The surface this nanobody covers is made mostly of β-strands, along with loop residues that include both ends of the target chain, and it mixes aromatic and aliphatic side chains with charged ones. The target is an ASCH domain-containing protein from Vibrio. All structures and effects on binding described here come from computation, and none has been measured.

Target sequence: MAYHQLKIKPEHLEAIIAGDKTFEIRKNDRDFKVGDRVTLIETNGKRYLTIRIKYITDYAQQDGYVVFSFDWIEGGLIE

Starting nanobody: EVKLVESGGGLVQPGGSLRLSCAASGGTGGILAMGWYRQTPGKQRDLVADILYLGRTYYGDSVKGRFTISRDNTKNTVYLQMNSLKPEDTAVYYCARTDFSAGEDPPPPPEYWGQGTQVTVSS

Numbering is sequential along each chain and follows no antibody scheme. Mutations are always in the binder, and each variant is compared with the current lead, initially the starting nanobody.

Problem: In CDR3, Asp99 makes a backbone hydrogen bond to target Gln5, Phe100 rests against target Thr39, Tyr48 and Ile78, and Ala102 grazes target Lys7. What does Asp99Ser+Phe100Tyr+Ala102Asn do?

Solution: The combination is predicted to be deleterious, and the variant cannot be placed reliably on the target. A hydroxyl may be unwelcome in the largely nonpolar surroundings of Phe100, but the three effects cannot be separated.

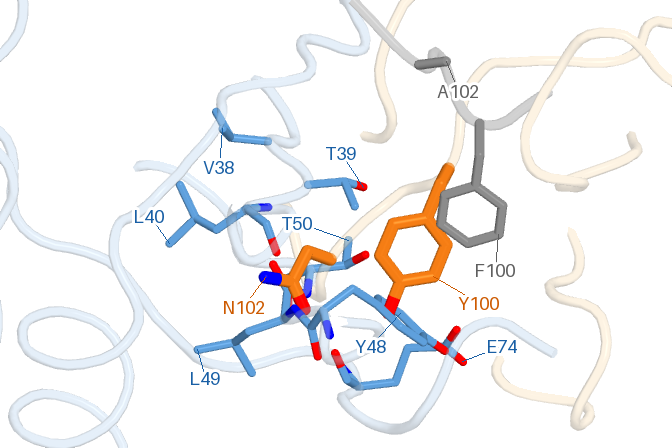
Phe100Tyr and Ala102Asn are overlaid on the earlier pose, with old side chains in gray, new ones in orange and target residues, including Thr39 and Tyr48, in blue. Here and below, any dashes link polar atoms that lie close in one sampled model; the text counts only contacts that most of the models share.

Problem: In CDR2, Leu52 touches target Tyr3 and Glu74, and Arg56 touches target Ile73. Tyr53 lies against target Tyr48 and Ile78 and hydrogen-bonds to the backbone of Glu79. How does Leu52Gly+Tyr53Leu+Arg56Asn fare?

Solution: This variant is a poorer predicted binder, with no dependable bound model. All three side chains shrink, which probably costs CDR2 some packing.

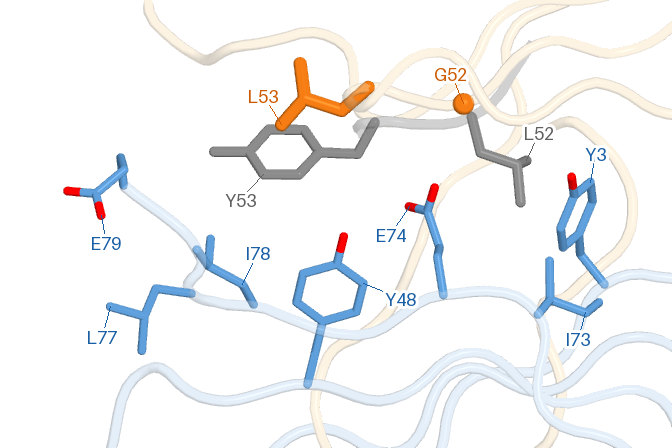
Tyr53Leu and Leu52Gly are overlaid on the earlier pose near target Tyr3, Tyr48, Glu74 and Ile78.

Problem: Binder Tyr58 leans on the target's first residue, Met1. What follows from Tyr58Val?

Solution: The mutation is predicted to be deleterious and leaves the binding geometry uncertain. Valine is hydrophobic but may lack the reach and broad face of the ring.

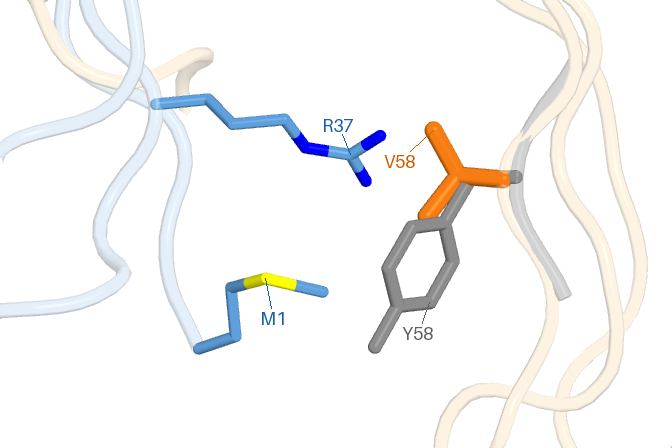
Tyr58Val is superimposed on the earlier pose beside target Met1 and Arg37.

Problem: Binder Leu52 contacts target Tyr3 and Glu74, Tyr58 contacts target Met1, and Ser101 has a backbone hydrogen bond to target Gln5. What is the effect of Leu52Gly+Tyr58Asn+Ser101Asn?

Solution: A poorer predicted binder results, without a trustworthy pose. Loss of nonpolar surface at positions 52 and 58 is a plausible cause, though Asn101 could contribute.

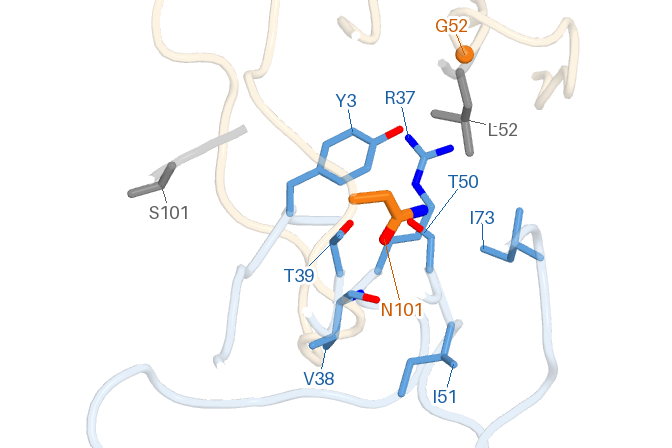
Ser101Asn and Leu52Gly are overlaid on the earlier pose with target Tyr3, Arg37 and Thr39.

Problem: Leu52Pro+Tyr53Thr+Ser101Asp replaces the leucine on target Tyr3 and Glu74, the tyrosine on target Tyr48, Ile78 and Glu79, and the serine bonded to target Gln5. How does it compare?

Solution: It is predicted to be deleterious, and its contacts cannot be assigned. Proline may distort CDR2, and threonine is unlikely to span the surface that tyrosine covers.

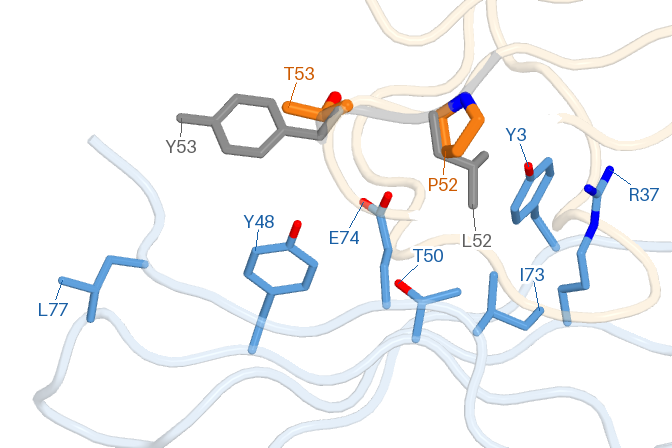
Tyr53Thr and Leu52Pro are set on the earlier pose among target Tyr3, Tyr48 and Glu74.

Problem: Pro109 in CDR3 sits against target Tyr3, His4 and Gln5. What happens with Pro109Tyr?

Solution: The variant is a better predicted binder and becomes the current lead. Tyr109 itself only brushes target Tyr3, but binder Pro108 gains a backbone-to-backbone hydrogen bond with that residue, and Leu32 in CDR1 now meets target Gln5. Binder Asp50 loses its hydrogen bond to target Tyr3. Removing a rigid proline may let the loop settle against the target strand, so the benefit seems to arise through other residues.

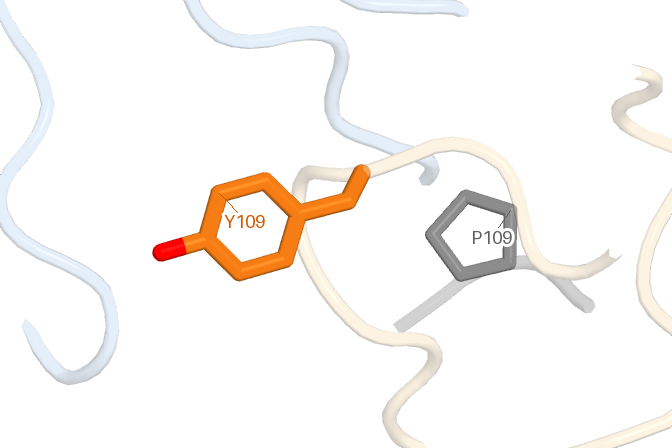
Pro109Tyr is shown with no target residue near enough to be drawn.

Problem: Asp50 in CDR2 forms a salt bridge with target Arg37. What does Asp50Phe do?

Solution: It is predicted to be strongly deleterious, and no reliable complex emerges. Phenylalanine removes the charge that pairs with the arginine and adds bulk, either of which could disrupt the interface.

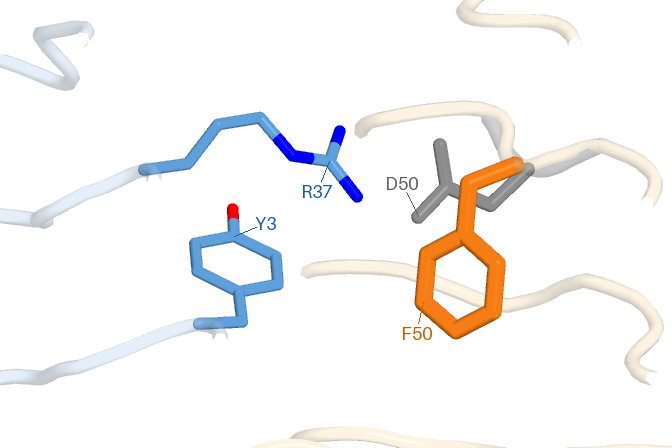
Asp50Phe is overlaid on the earlier pose next to target Tyr3 and Arg37.

Problem: Binder Tyr53 engages target Tyr48, Ile78 and Glu79. Leu54 contacts target Tyr48 and Glu74, with a backbone hydrogen bond to the latter, while Tyr58 now just skims target Arg37 and Arg52. How does Tyr53Ala+Leu54Asn+Tyr58Asn fare?

Solution: This is a far poorer predicted binder whose placement is unresolved. Stripping two hydrophobic partners from target Tyr48 is a likely reason, although no mutation is isolated here.

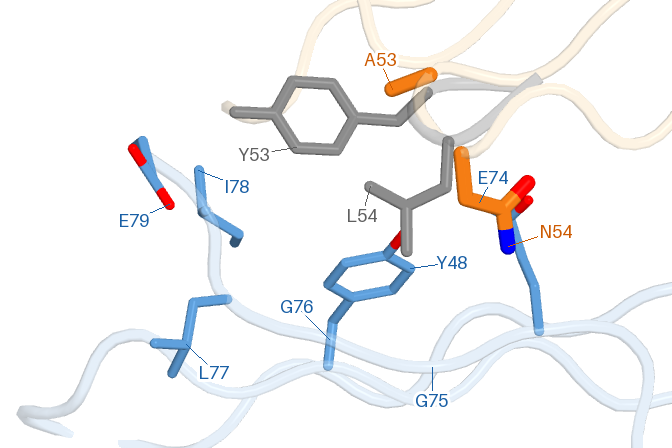
Leu54Asn and Tyr53Ala are superimposed on the earlier pose near target Tyr48, Glu74 and Ile78.

Problem: Tyr53Leu changes only the residue that covers target Tyr48 and Ile78 and bonds to the Glu79 backbone. What is the outcome?

Solution: The mutation is predicted to be highly deleterious, with no convincing bound arrangement. Hydrophobicity alone appears insufficient, and the site probably favors the ring, its hydroxyl or both.

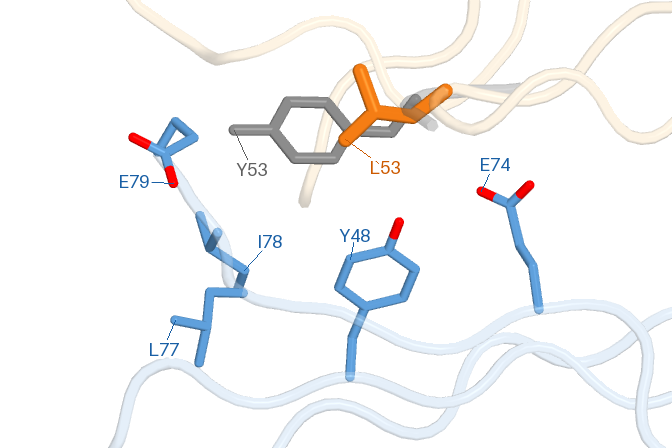
Tyr53Leu appears with target Tyr48, Ile78 and Glu79.

Problem: In the current lead, Arg56 lies along target Ile73 and hydrogen-bonds to its backbone. What comes of Arg56Ser?

Solution: A far better predicted binder results, and it takes over as the current lead. Ser56 nestles against target Glu74 and hydrogen-bonds to it through both backbone and side chain. Arginine might seem the natural partner near a glutamate, but a short hydroxyl donor apparently fits the geometry more closely.

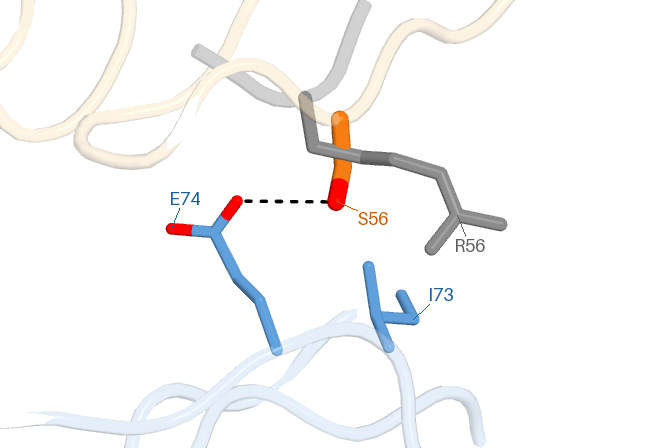
Arg56Ser is shown beside target Ile73 and Glu74.

Problem: Pro106 in CDR3 rests on target Gln5. How does Pro106Ser compare?

Solution: It is predicted to be about neutral and is not adopted. Ser106 has only glancing contact with target Gln5 and Arg30, while binder Glu104 gains a backbone hydrogen bond to that arginine. The new bond may offset the reduced packing.

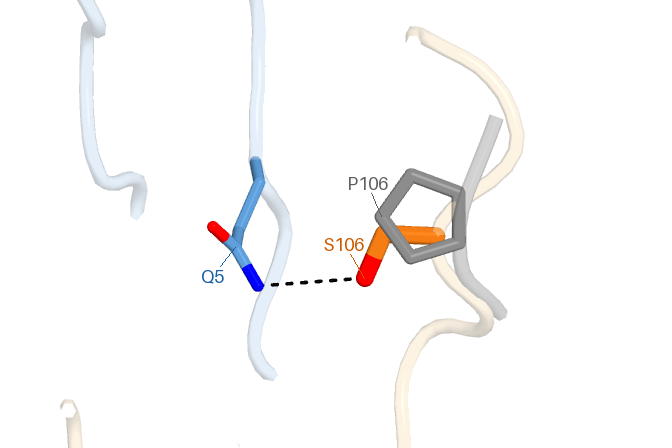
Pro106Ser is drawn with target Gln5.

Problem: Binder Leu54 fits against target Tyr48 and Glu74 and makes a backbone hydrogen bond to the glutamate. What does Leu54Tyr do?

Solution: The variant is a poorer predicted binder. Tyr54 keeps that bond and the Tyr48 contact, trades packing on target Glu74 for Gly75 and Gly76, and bonds to the target's Leu77 backbone. Binder Tyr53 and Ala102 gain backbone hydrogen bonds to target Glu74 and Lys7 respectively, while Pro106 loses its packing on target Gln5. The larger ring may force adjustments that cost more than the new bonds return.

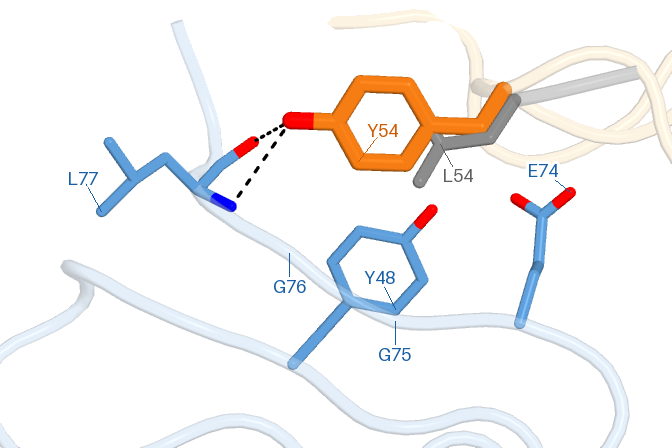
Leu54Tyr appears among target Tyr48, Glu74, Gly75, Gly76 and Leu77.

Problem: Binder Leu52 contacts target Tyr3 and Glu74, and the same glutamate is grazed by binder Gly55 and hydrogen-bonded by Ser56. What is the effect of Leu52Phe+Gly55His+Ser56Arg?

Solution: The set is predicted to be severely deleterious and yields no credible pose. It undoes the favorable serine at position 56, and three larger side chains may crowd CDR2 against the target.

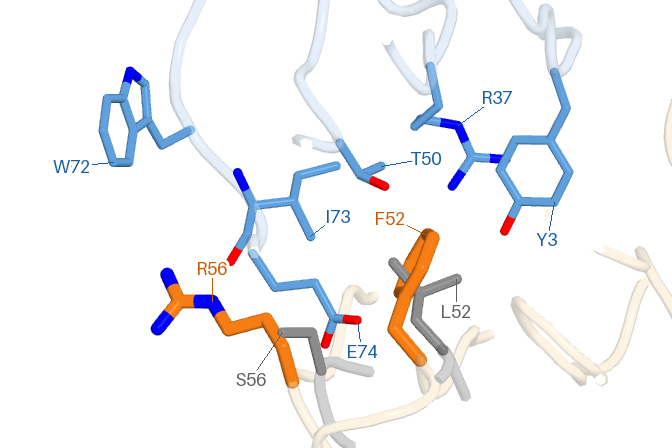
Leu52Phe and Ser56Arg are shown with target Tyr3, Ile73 and Glu74.

Problem: Binder Asp99 has a backbone hydrogen bond to target Gln5. What follows from Asp99His?

Solution: The mutation is predicted to be deleterious. His99 keeps the bond, so the contacts do not explain the result.

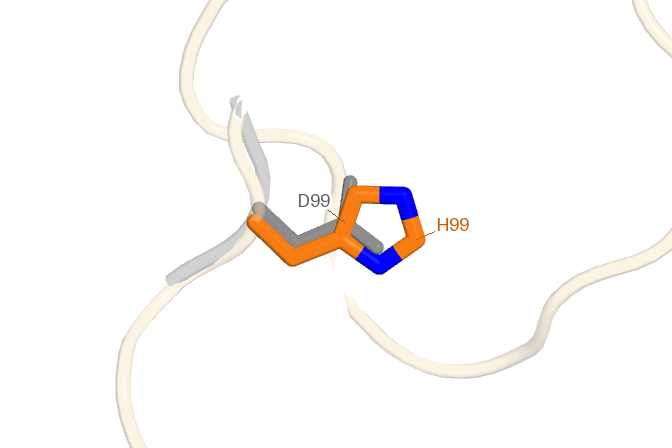
Asp99His is shown without target residues, as none is close enough to be drawn.

Problem: Leu54Phe replaces the leucine that touches target Tyr48 and Glu74 and forms a backbone bond to the latter. How does it fare?

Solution: It is a much poorer predicted binder. Phe54 retains those contacts and adds target Gly75 and Gly76. Binder Tyr53 gains a backbone bond to target Glu74 but loses its hold on Ile78 and Glu79, and binder Phe100 parts from target Thr39. Both aromatic replacements suggest that extra bulk here disturbs contacts elsewhere.

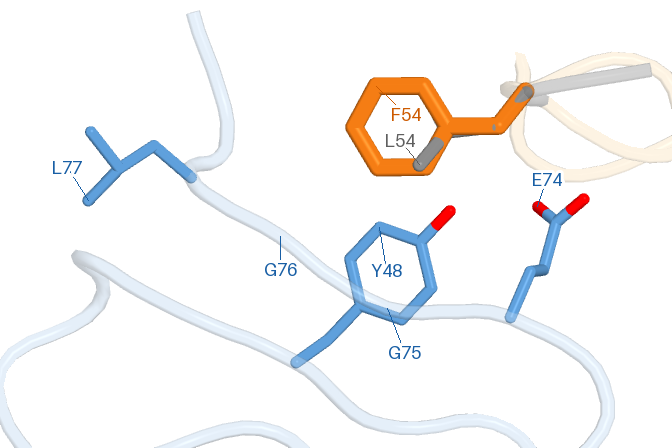
Leu54Phe is drawn near target Tyr48, Glu74, Gly75 and Gly76.

Problem: Binder Ser56 sits against target Glu74, hydrogen-bonding through backbone and side chain. What happens with Ser56Gln?

Solution: The change is predicted to be strongly deleterious. Gln56 bonds to target Tyr3 instead of Glu74, and binder Phe100 loses contact with target Thr39. Like arginine, glutamine is probably too long to reproduce serine's close fit.

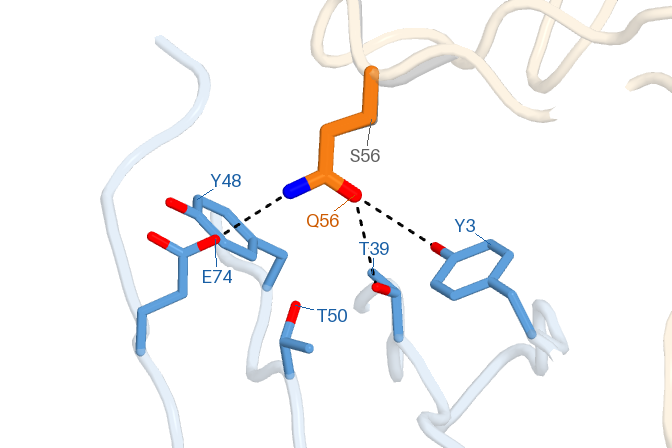
Ser56Gln appears with target Tyr3, Thr39 and Glu74.

Problem: In CDR3, Thr98 and Ala102 lightly touch target Gln5 and Lys7 respectively, and Pro106 rests on target Gln5. What does Thr98Ile+Ala102Leu+Pro106Ser do?

Solution: The combination is predicted to be beneficial and becomes the current lead. Ile98 packs against target Tyr3, Leu102 just reaches target Lys7, Ile41 and Ile78, and Ser106 skims target Gln5 and Arg30. Since Pro106Ser alone is about neutral, the added nonpolar surface may be responsible, but neither Ile98 nor Leu102 can be credited individually.

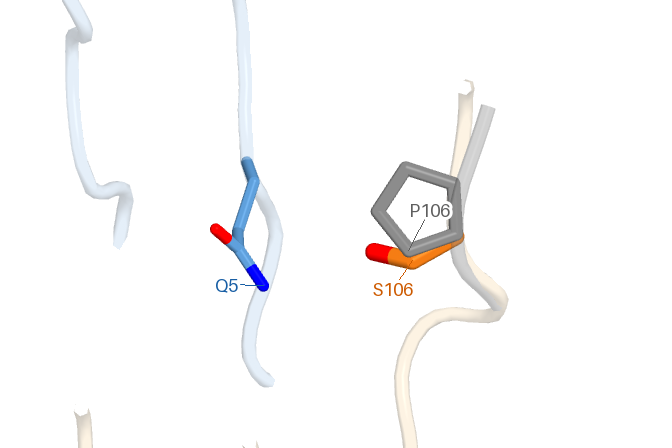
Pro106Ser, one of this variant's mutations, is shown beside target Gln5.

This last variant is the best overall. It carries Arg56Ser+Thr98Ile+Ala102Leu+Pro106Ser+Pro109Tyr and is a far better predicted binder than the start, with a confidently modelled interface.

Final nanobody: EVKLVESGGGLVQPGGSLRLSCAASGGTGGILAMGWYRQTPGKQRDLVADILYLGSTYYGDSVKGRFTISRDNTKNTVYLQMNSLKPEDTAVYYCARIDFSLGEDSPPYPEYWGQGTQVTVSS

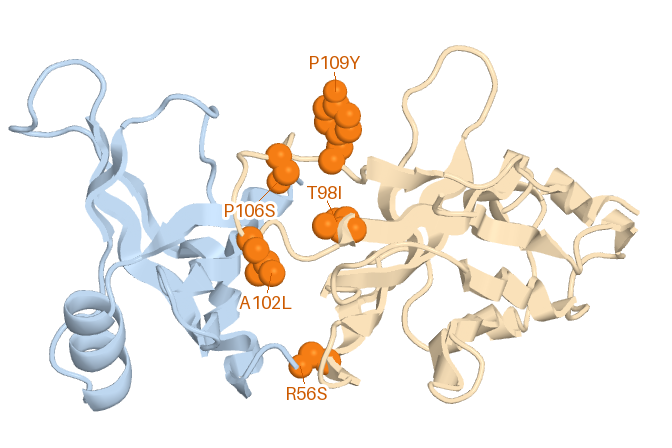
The whole final complex shows the target in pale blue and the binder in pale orange, with side chains that differ from the start as orange spheres.

Against this target, the predictions favor a closely fitted CDR2: an acidic Asp50 opposite target Arg37, an aromatic Tyr53 reaching target Tyr48, Ile78 and the Glu79 backbone, a medium-sized aliphatic Leu54, and a small hydrogen-bonding Ser56 at target Glu74. In the final model, binder Leu32, Leu52 and Ile98 give target Tyr3 nonpolar partners, and Phe100 covers target Thr39, Tyr48 and Ile78, although none of these four positions is tested alone.

CDR3 adds backbone hydrogen bonds from Asp99 and Ser101 to target Gln5 and from Pro108 to target Tyr3, plus a salt bridge from Asp105 to target Arg30. The predictions prefer tyrosine to proline at binder position 109. They disfavor phenylalanine at 50, leucine at 53, aromatic rings at 54, long side chains at 56, valine at 58 and histidine at 99.